# Replacements in a minibinder against a SWIM-type domain-containing protein

The target is a SWIM-type domain-containing protein from Halobacteria.

Target sequence: MSSESIQPDVEPRTVRAATEHMTVIEEAPALFSVTTQSGSEYTVDLREGVCSCHDYRNREPEGGCKHLRRTRMEVGQVDVETLTAELERTASELEMSAEQLEQKAQNFNEEASSLEAAIDRLQEVAR

Starting minibinder: SLLEEYIKYFEGADYLDDVQDVAHNFQDEARRPGENEEMIEMAVGILFQYLENPSPENKKIAIEQLKEIAKEYQ

A model of the two together, with the target as the first chain:
Amino acid sequence: MSSESIQPDVEPRTVRAATEHMTVIEEAPALFSVTTQSGSEYTVDLREGVCSCHDYRNREPEGGCKHLRRTRMEVGQVDVETLTAELERTASELEMSAEQLEQKAQNFNEEASSLEAAIDRLQEVAR
Amino acid sequence: SLLEEYIKYFEGADYLDDVQDVAHNFQDEARRPGENEEMIEMAVGILFQYLENPSPENKKIAIEQLKEIAKEYQ
């Protein structure tokens, strides 16, 4: 019997790091400026593994904030095969979730139709 | 509570990118056995609604809404 390890959703910070528009510029050895699409600018220090962003300052998430993760991607500190596999798995999970939602929507429509038919029958009896 | 912590993070977040992170990180961290999914969906929805039309007035409204949710799900 096949058993598939159900991993938690891929770390959302990795997905955001890979997909969001960020401009990463090295200002000094291991010191980077990260500018986001909204124009926010953050400082990443890869030597210390820190970021000036709100997420890092308040949560210090394991594996880093999205800015740290993006900077590591830009400088080649990320295993491309592992990252690609992670993203492919996330895409497959999203496709599966979308299919499940479509099926649930169909079930709701069928239930509504059954209720409408029952209402029609009850109204006939009341006549 | 976790929502109360994130309300404080939201209050302290000035950049829209930081607010977006607050919303995503709350959603991710609230994913625990026994968490109230309705509460999470409402709170996340309020944060993203704010992101669609950010302003100081709308931030105050969003904070009030989040605090009401936190009271309701105590």

All structures and binding effects described here are computed predictions rather than experimental measurements.

## Y15H+D17I+D28K

Binder Y15 rests against target S40 and Y42, and binder D28 against target P12. Binder D17, in helix 2, hydrogen-bonds to target Y42 and H67, forms a salt bridge with K66, touches T36 and lies near the like-charged E20. Replacing all three is predicted to be strongly deleterious. No reliable complex emerges, and the loss cannot be assigned to any one replacement.

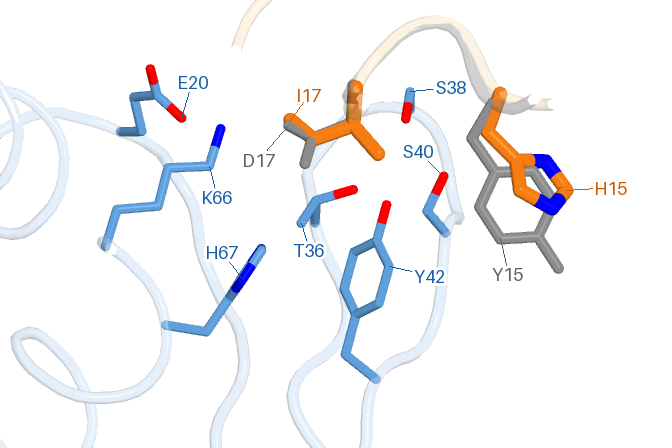
D17I and Y15H overlaid on the baseline pose near target S40, Y42, K66 and H67, with old side chains gray, new ones orange and target residues blue. These views use one predicted model apiece and draw its polar contacts as dashes; the text counts only contacts that most of the models share.

## D17L

This mutant changes only binder D17, the partner of target Y42, K66 and H67. It is predicted to bind far more weakly, and its placement is uncertain. Leucine is similar in size to aspartate but offers neither charge nor side-chain hydrogen bonds, so it probably leaves this polar patch unsatisfied.

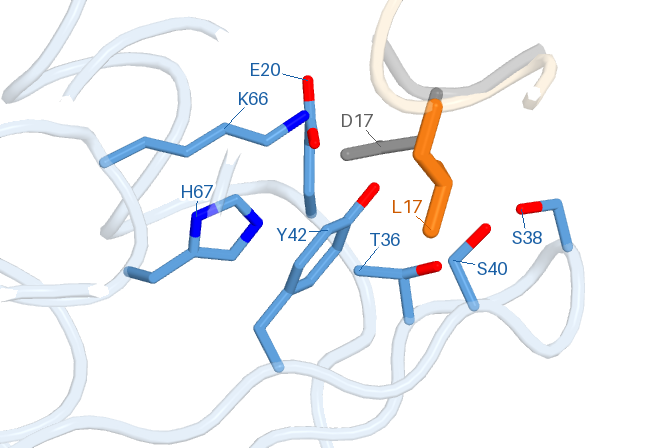
D17L overlaid on the baseline pose among target T36, Y42, K66 and H67.

## E5R

Binder E5, in helix 1, forms a salt bridge with target R59. Reversing its charge is predicted to be neutral, and the baseline stays. R5 finds no lasting partner, and binder Y6 and Y9 lose interactions with target R59, while Y9 gains contact with target H54. This salt bridge appears dispensable.

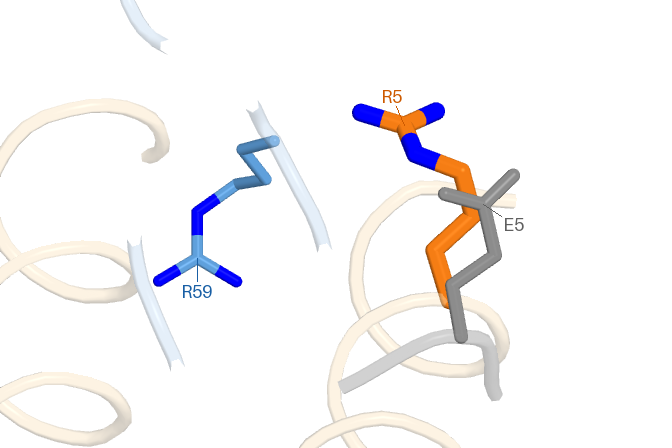
E5R beside target R59.

## Y9D

Binder Y9, in helix 1, lies against target N58 and R59, hydrogen-bonds to R59, and bonds through its backbone to target H54. Aspartate here is predicted to be beneficial, and the mutant becomes the baseline. D9 keeps the backbone bond and forms a salt bridge with target R59, which loses its pairing with binder E29. Binder D18 also gains a hydrogen bond to the backbone of target H54. A compact acid probably complements the arginine better than an aromatic ring does.

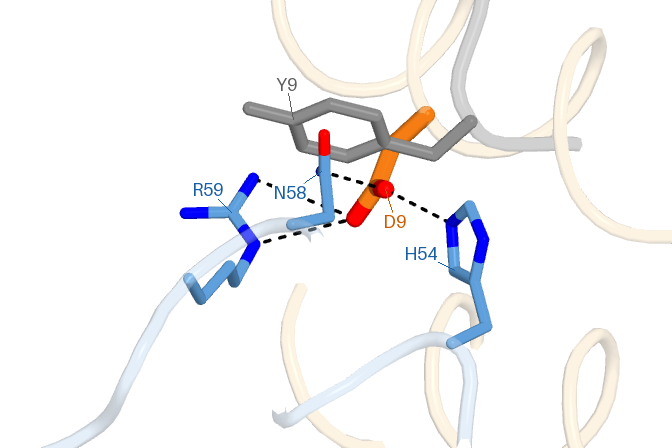
Y9D with target H54, N58 and R59.

## E5Y+D17Q+N25K

Binder E5 and D17 pair with target R59 and K66, respectively, while binder N25, in helix 2, hydrogen-bonds to target R13, R16 and D55. The predicted effect of replacing them is strongly negative, with no dependable binding mode. Removing two acids and placing lysine near two arginines may spoil the charge match, although the contributions are not separated.

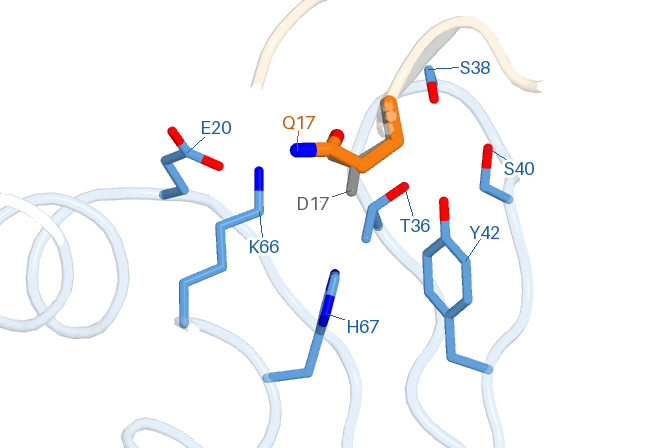
D17Q overlaid on the baseline pose near target Y42, K66 and H67.

## E38L

Binder E38 sits in helix 3 and has no persistent contact with the target. The leucine mutant is predicted to bind more weakly. L38 does not engage the target either, so the contacts leave this result unexplained.

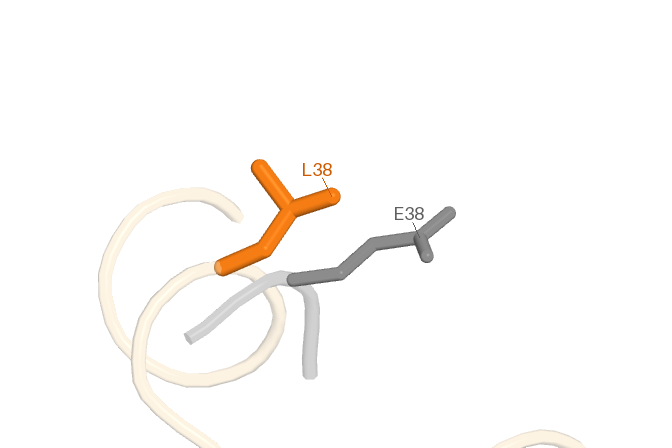
E38L, with no target residue close enough to show.

## G12S+D21W+N25K

Binder G12, in helix 1, bonds through its backbone to target H54. In helix 2, binder D21 forms a salt bridge with target K66, and binder N25 bonds to target R13, R16 and D55. The combination is predicted to be highly deleterious and yields no trustworthy pose. A bulky ring in place of the acid, or a lysine facing arginines, could be responsible, as could the loss of glycine's backbone freedom.

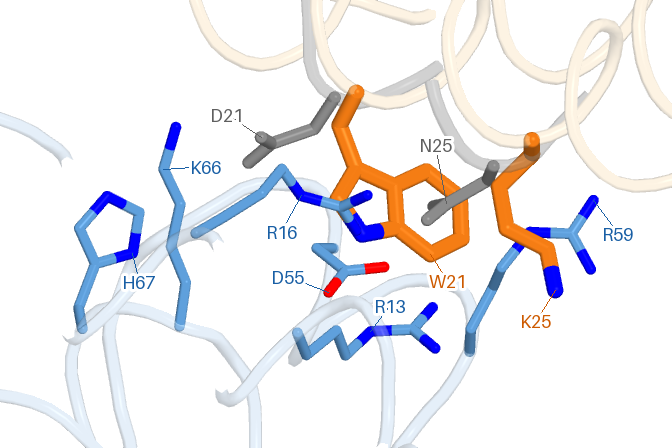
D21W and N25K overlaid on the baseline pose near target R13, R16, D55 and K66.

## A13F

Binder A13, in the loop between helices 1 and 2, nestles against target H54. With phenylalanine, predicted binding is much weaker, and the binder cannot be placed reliably. The space that accommodates a methyl group is probably too tight for a ring.

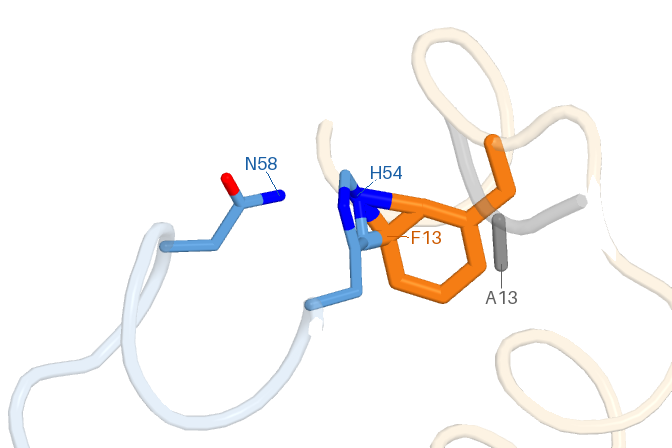
A13F near target H54 and N58.

## D9Q

Glutamine replaces binder D9, which pairs with target R59 and bonds through its backbone to target H54. The predicted effect is negative. Q9 keeps the backbone bond and touches target H54 and N58, but R59 loses its salt bridges to binder positions 9 and 5 and returns to binder E29. This supports the inference that negative charge contributes to the advantage of D9.

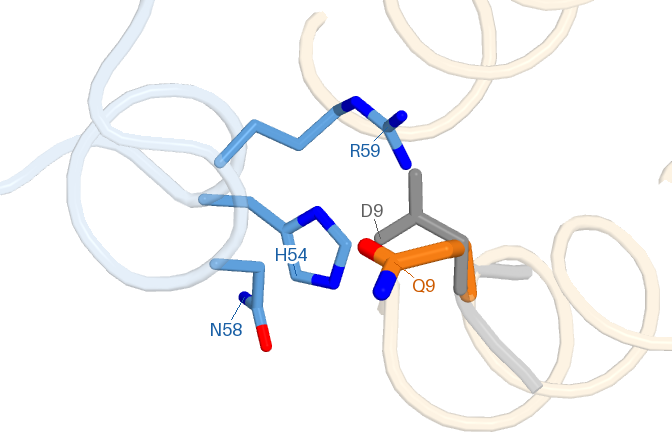
D9Q with target H54, N58 and R59.

## D17L+H24E+R31V

Along helix 2, binder D17 engages target Y42, K66 and H67, binder H24 leans on target R16, and binder R31 only grazes target Q7 and P8. This mutant is predicted to bind far more weakly, with no settled pose. D17L was already damaging alone and may suffice to explain the loss, so little can be concluded about its companions.

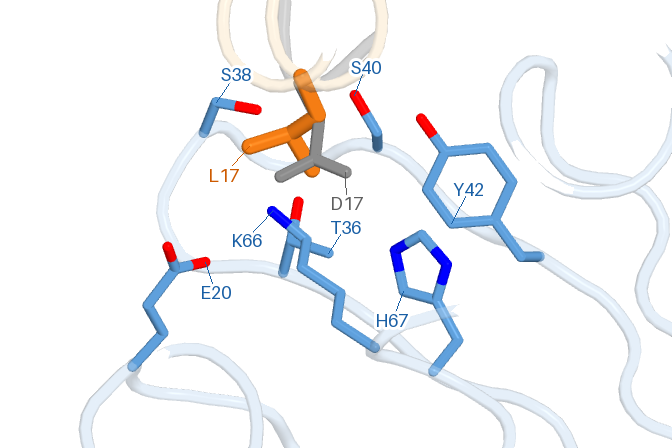
D17L overlaid on the baseline pose beside target T36, Y42, K66 and H67.

## Q27R

Binder Q27 lies in helix 2 without a regular partner on the target. Arginine leaves predicted binding essentially unchanged and is not retained. R27 likewise makes no sustained contact, consistent with a position outside the interface.

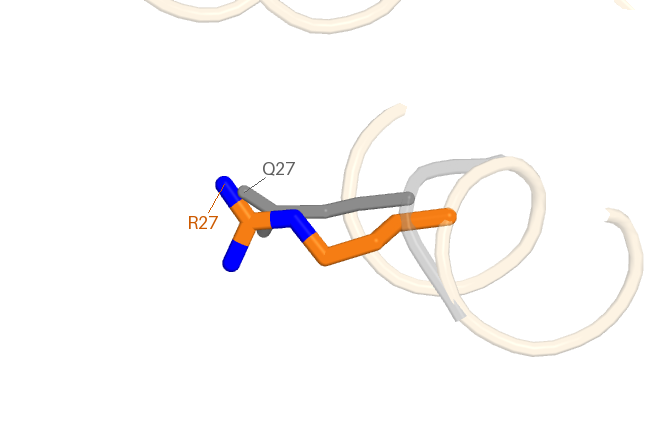
Q27R, with no target residue within drawing distance.

## D9K+D17E+D28F

Binder D9, D17 and D28 form salt bridges with target R59, K66 and R16, respectively, and D28 also touches target P12. Together the replacements have a large negative predicted effect, and no convincing complex forms. Lysine could repel target R59, phenylalanine cannot form a salt bridge, and glutamate may be too long for its site, but none is tested alone.

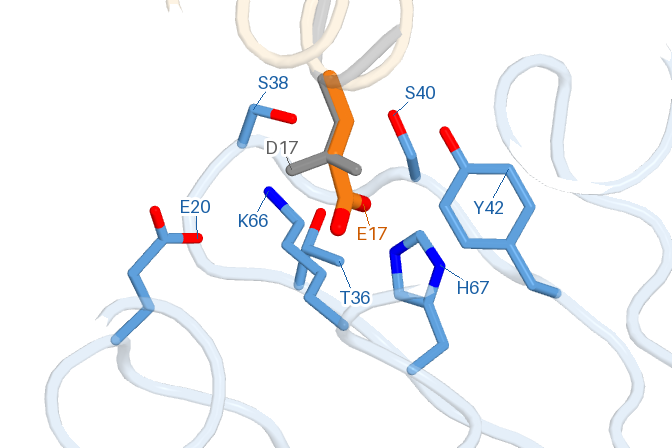
D17E overlaid on the baseline pose near target E20, Y42, K66 and H67.

## D17I

Isoleucine alone now replaces binder D17, which contacts target T36, Y42, K66 and H67. The change is predicted to be severely deleterious, leaving the pose unresolved. Its agreement with D17L suggests that the site needs polar bonding, which neither hydrophobic shape supplies.

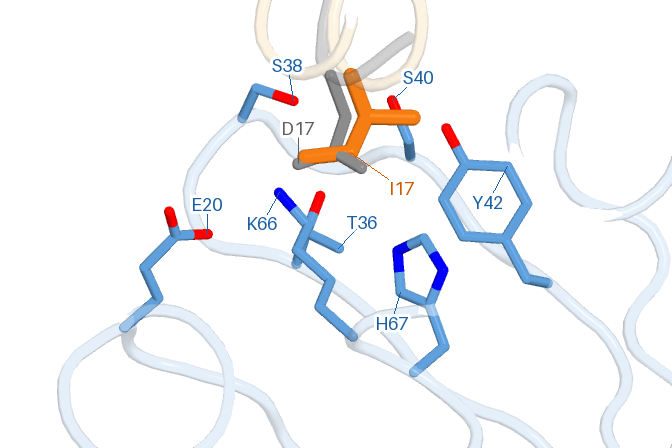
D17I overlaid on the baseline pose among target T36, Y42, K66 and H67.

## D18E

Binder D18, in helix 2, sits against target Y42 and H54, hydrogen-bonding to the former and to the backbone of the latter. Lengthening it to glutamate is predicted to weaken binding greatly. E18 still bonds to target Y42 and touches H54, but loses the backbone bond and the packing against Y42. Nearby, binder Y15 leaves target Y42, and binder D17 gains bonds to target T36 and S40. Because charge is conserved, side-chain reach is the likely constraint.

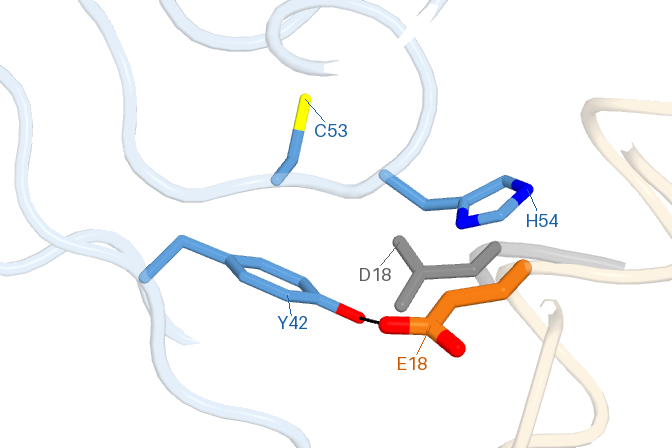
D18E with target Y42, C53 and H54.

## D18F

Phenylalanine replaces the same binder aspartate beside target Y42 and H54. The predicted effect is strongly negative, and no reliable arrangement is found. The ring cannot reproduce the hydrogen bonds and probably crowds a site that already disfavors glutamate.

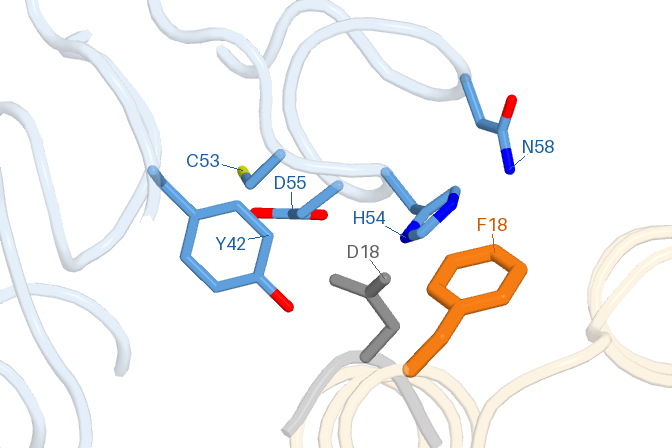
D18F near target Y42, H54, D55 and N58.

## Y15K+V22L+H24R

Binder Y15, in the loop, contacts target S40 and Y42. In helix 2, binder V22 brushes target H54, and binder H24 rests on target R16. The mutant is predicted to bind more tightly and becomes the baseline.

K15 retains contact with target Y42 and adds a hydrogen bond to the backbone of target E41, while L22 remains peripheral. R24 still lies against target R16 and forms a salt bridge with target E20, despite the nearby positive charges of R16 and K66. Binder D17 exchanges its packing against target T36 and Y42 for hydrogen bonds to T36 and S38, and is no longer close to target E20. The new polar contacts plausibly help, but no single replacement can be credited.

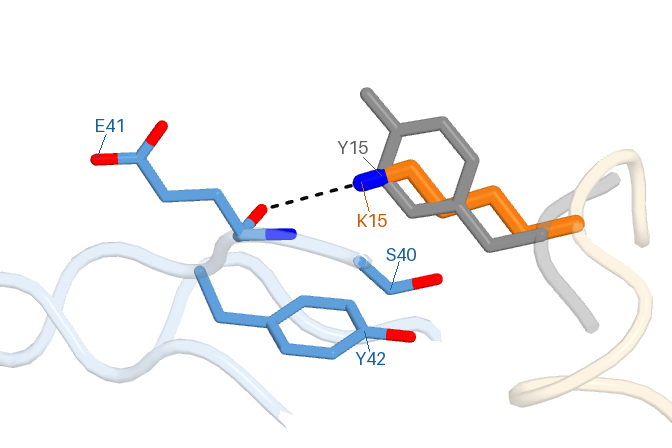
Y15K with target S40, E41 and Y42.

## E4K

Binder E4, in helix 1, has no stable contact with the target. Lysine is predicted to be neutral and is not carried forward. K4 also lacks a partner, which may explain the tolerance of either charge.

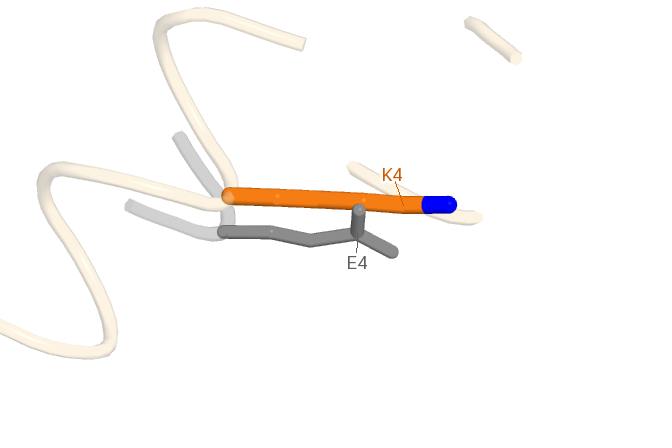
E4K, with no target residue near enough to appear.

## P33R

Binder P33, at the end of helix 2, makes no lasting target contact. The predicted effect of arginine is positive, and the replacement joins the baseline. R33 acquires no steady partner, so direct contacts do not account for the gain.

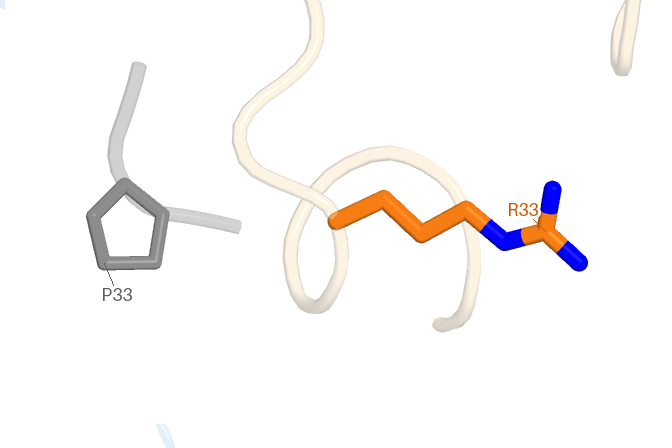
P33R, with the previous binder overlaid on the new pose and no target residue close enough to show.

## E5R+D9E+R24Y

Binder E5 and D9 both pair with target R59, and D9 also touches target N58 and bonds through its backbone to H54. Binder R24 rests on target R16, though it no longer pairs with E20 in this baseline. The mutant is predicted to bind more weakly and is not kept. R5 loses its salt bridge, E9 keeps its contacts with target N58 and R59 but loses the backbone bond, and Y24 stays against target R16. Binder D17 also loses its bonds to target T36 and S38. E5R was neutral in an earlier background, which points tentatively to the other two replacements.

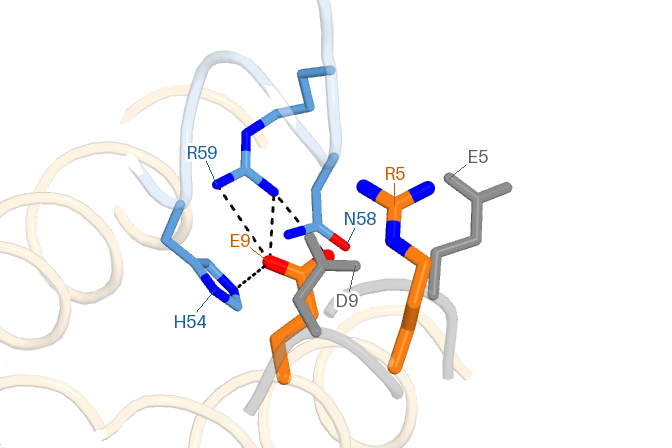
D9E and E5R near target H54, N58 and R59.

## Y9D+Y15K+V22L+H24R+P33R and the preferences of the target

The best design carries these five replacements. It is predicted to bind far more tightly than the starting minibinder, and its interface is modelled with confidence.

Final sequence: SLLEEYIKDFEGADKLDDVQDLARNFQDEARRRGENEEMIEMAVGILFQYLENPSPENKKIAIEQLKEIAKEYQ

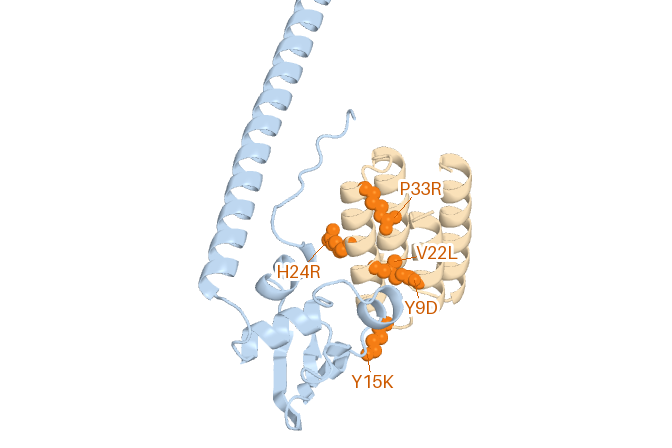
The final complex, with the target pale blue, the binder pale orange and side chains that differ from the start as orange spheres.

The predictions favor short acidic side chains at binder positions 9, 17 and 18. D9 pairs with target R59, D17 now hydrogen-bonds to target T36, S38 and S40, and D18 fits against target Y42 and H54. They also favor a small residue at binder position 13, beside target H54. Hydrophobic residues at 17, larger ones at 18 (even glutamate) and a ring at 13 carry large predicted penalties, and uncharged glutamine or tyrosine at 9 a smaller one.

Evidence for the remaining interface comes mainly from combined replacements and is less certain. It favors keeping binder D21 opposite target K66, binder D28 opposite target R16, and neutral, polar N25, rather than lysine, beside target R13 and D55. Binder K15, which reaches the backbone of target E41, is favored together with L22 and R24. Binder positions 4, 5 and 27 tolerate positive charge, while the predicted preferences for arginine at 33 and for glutamate over leucine at 38 have no explanation in the contacts.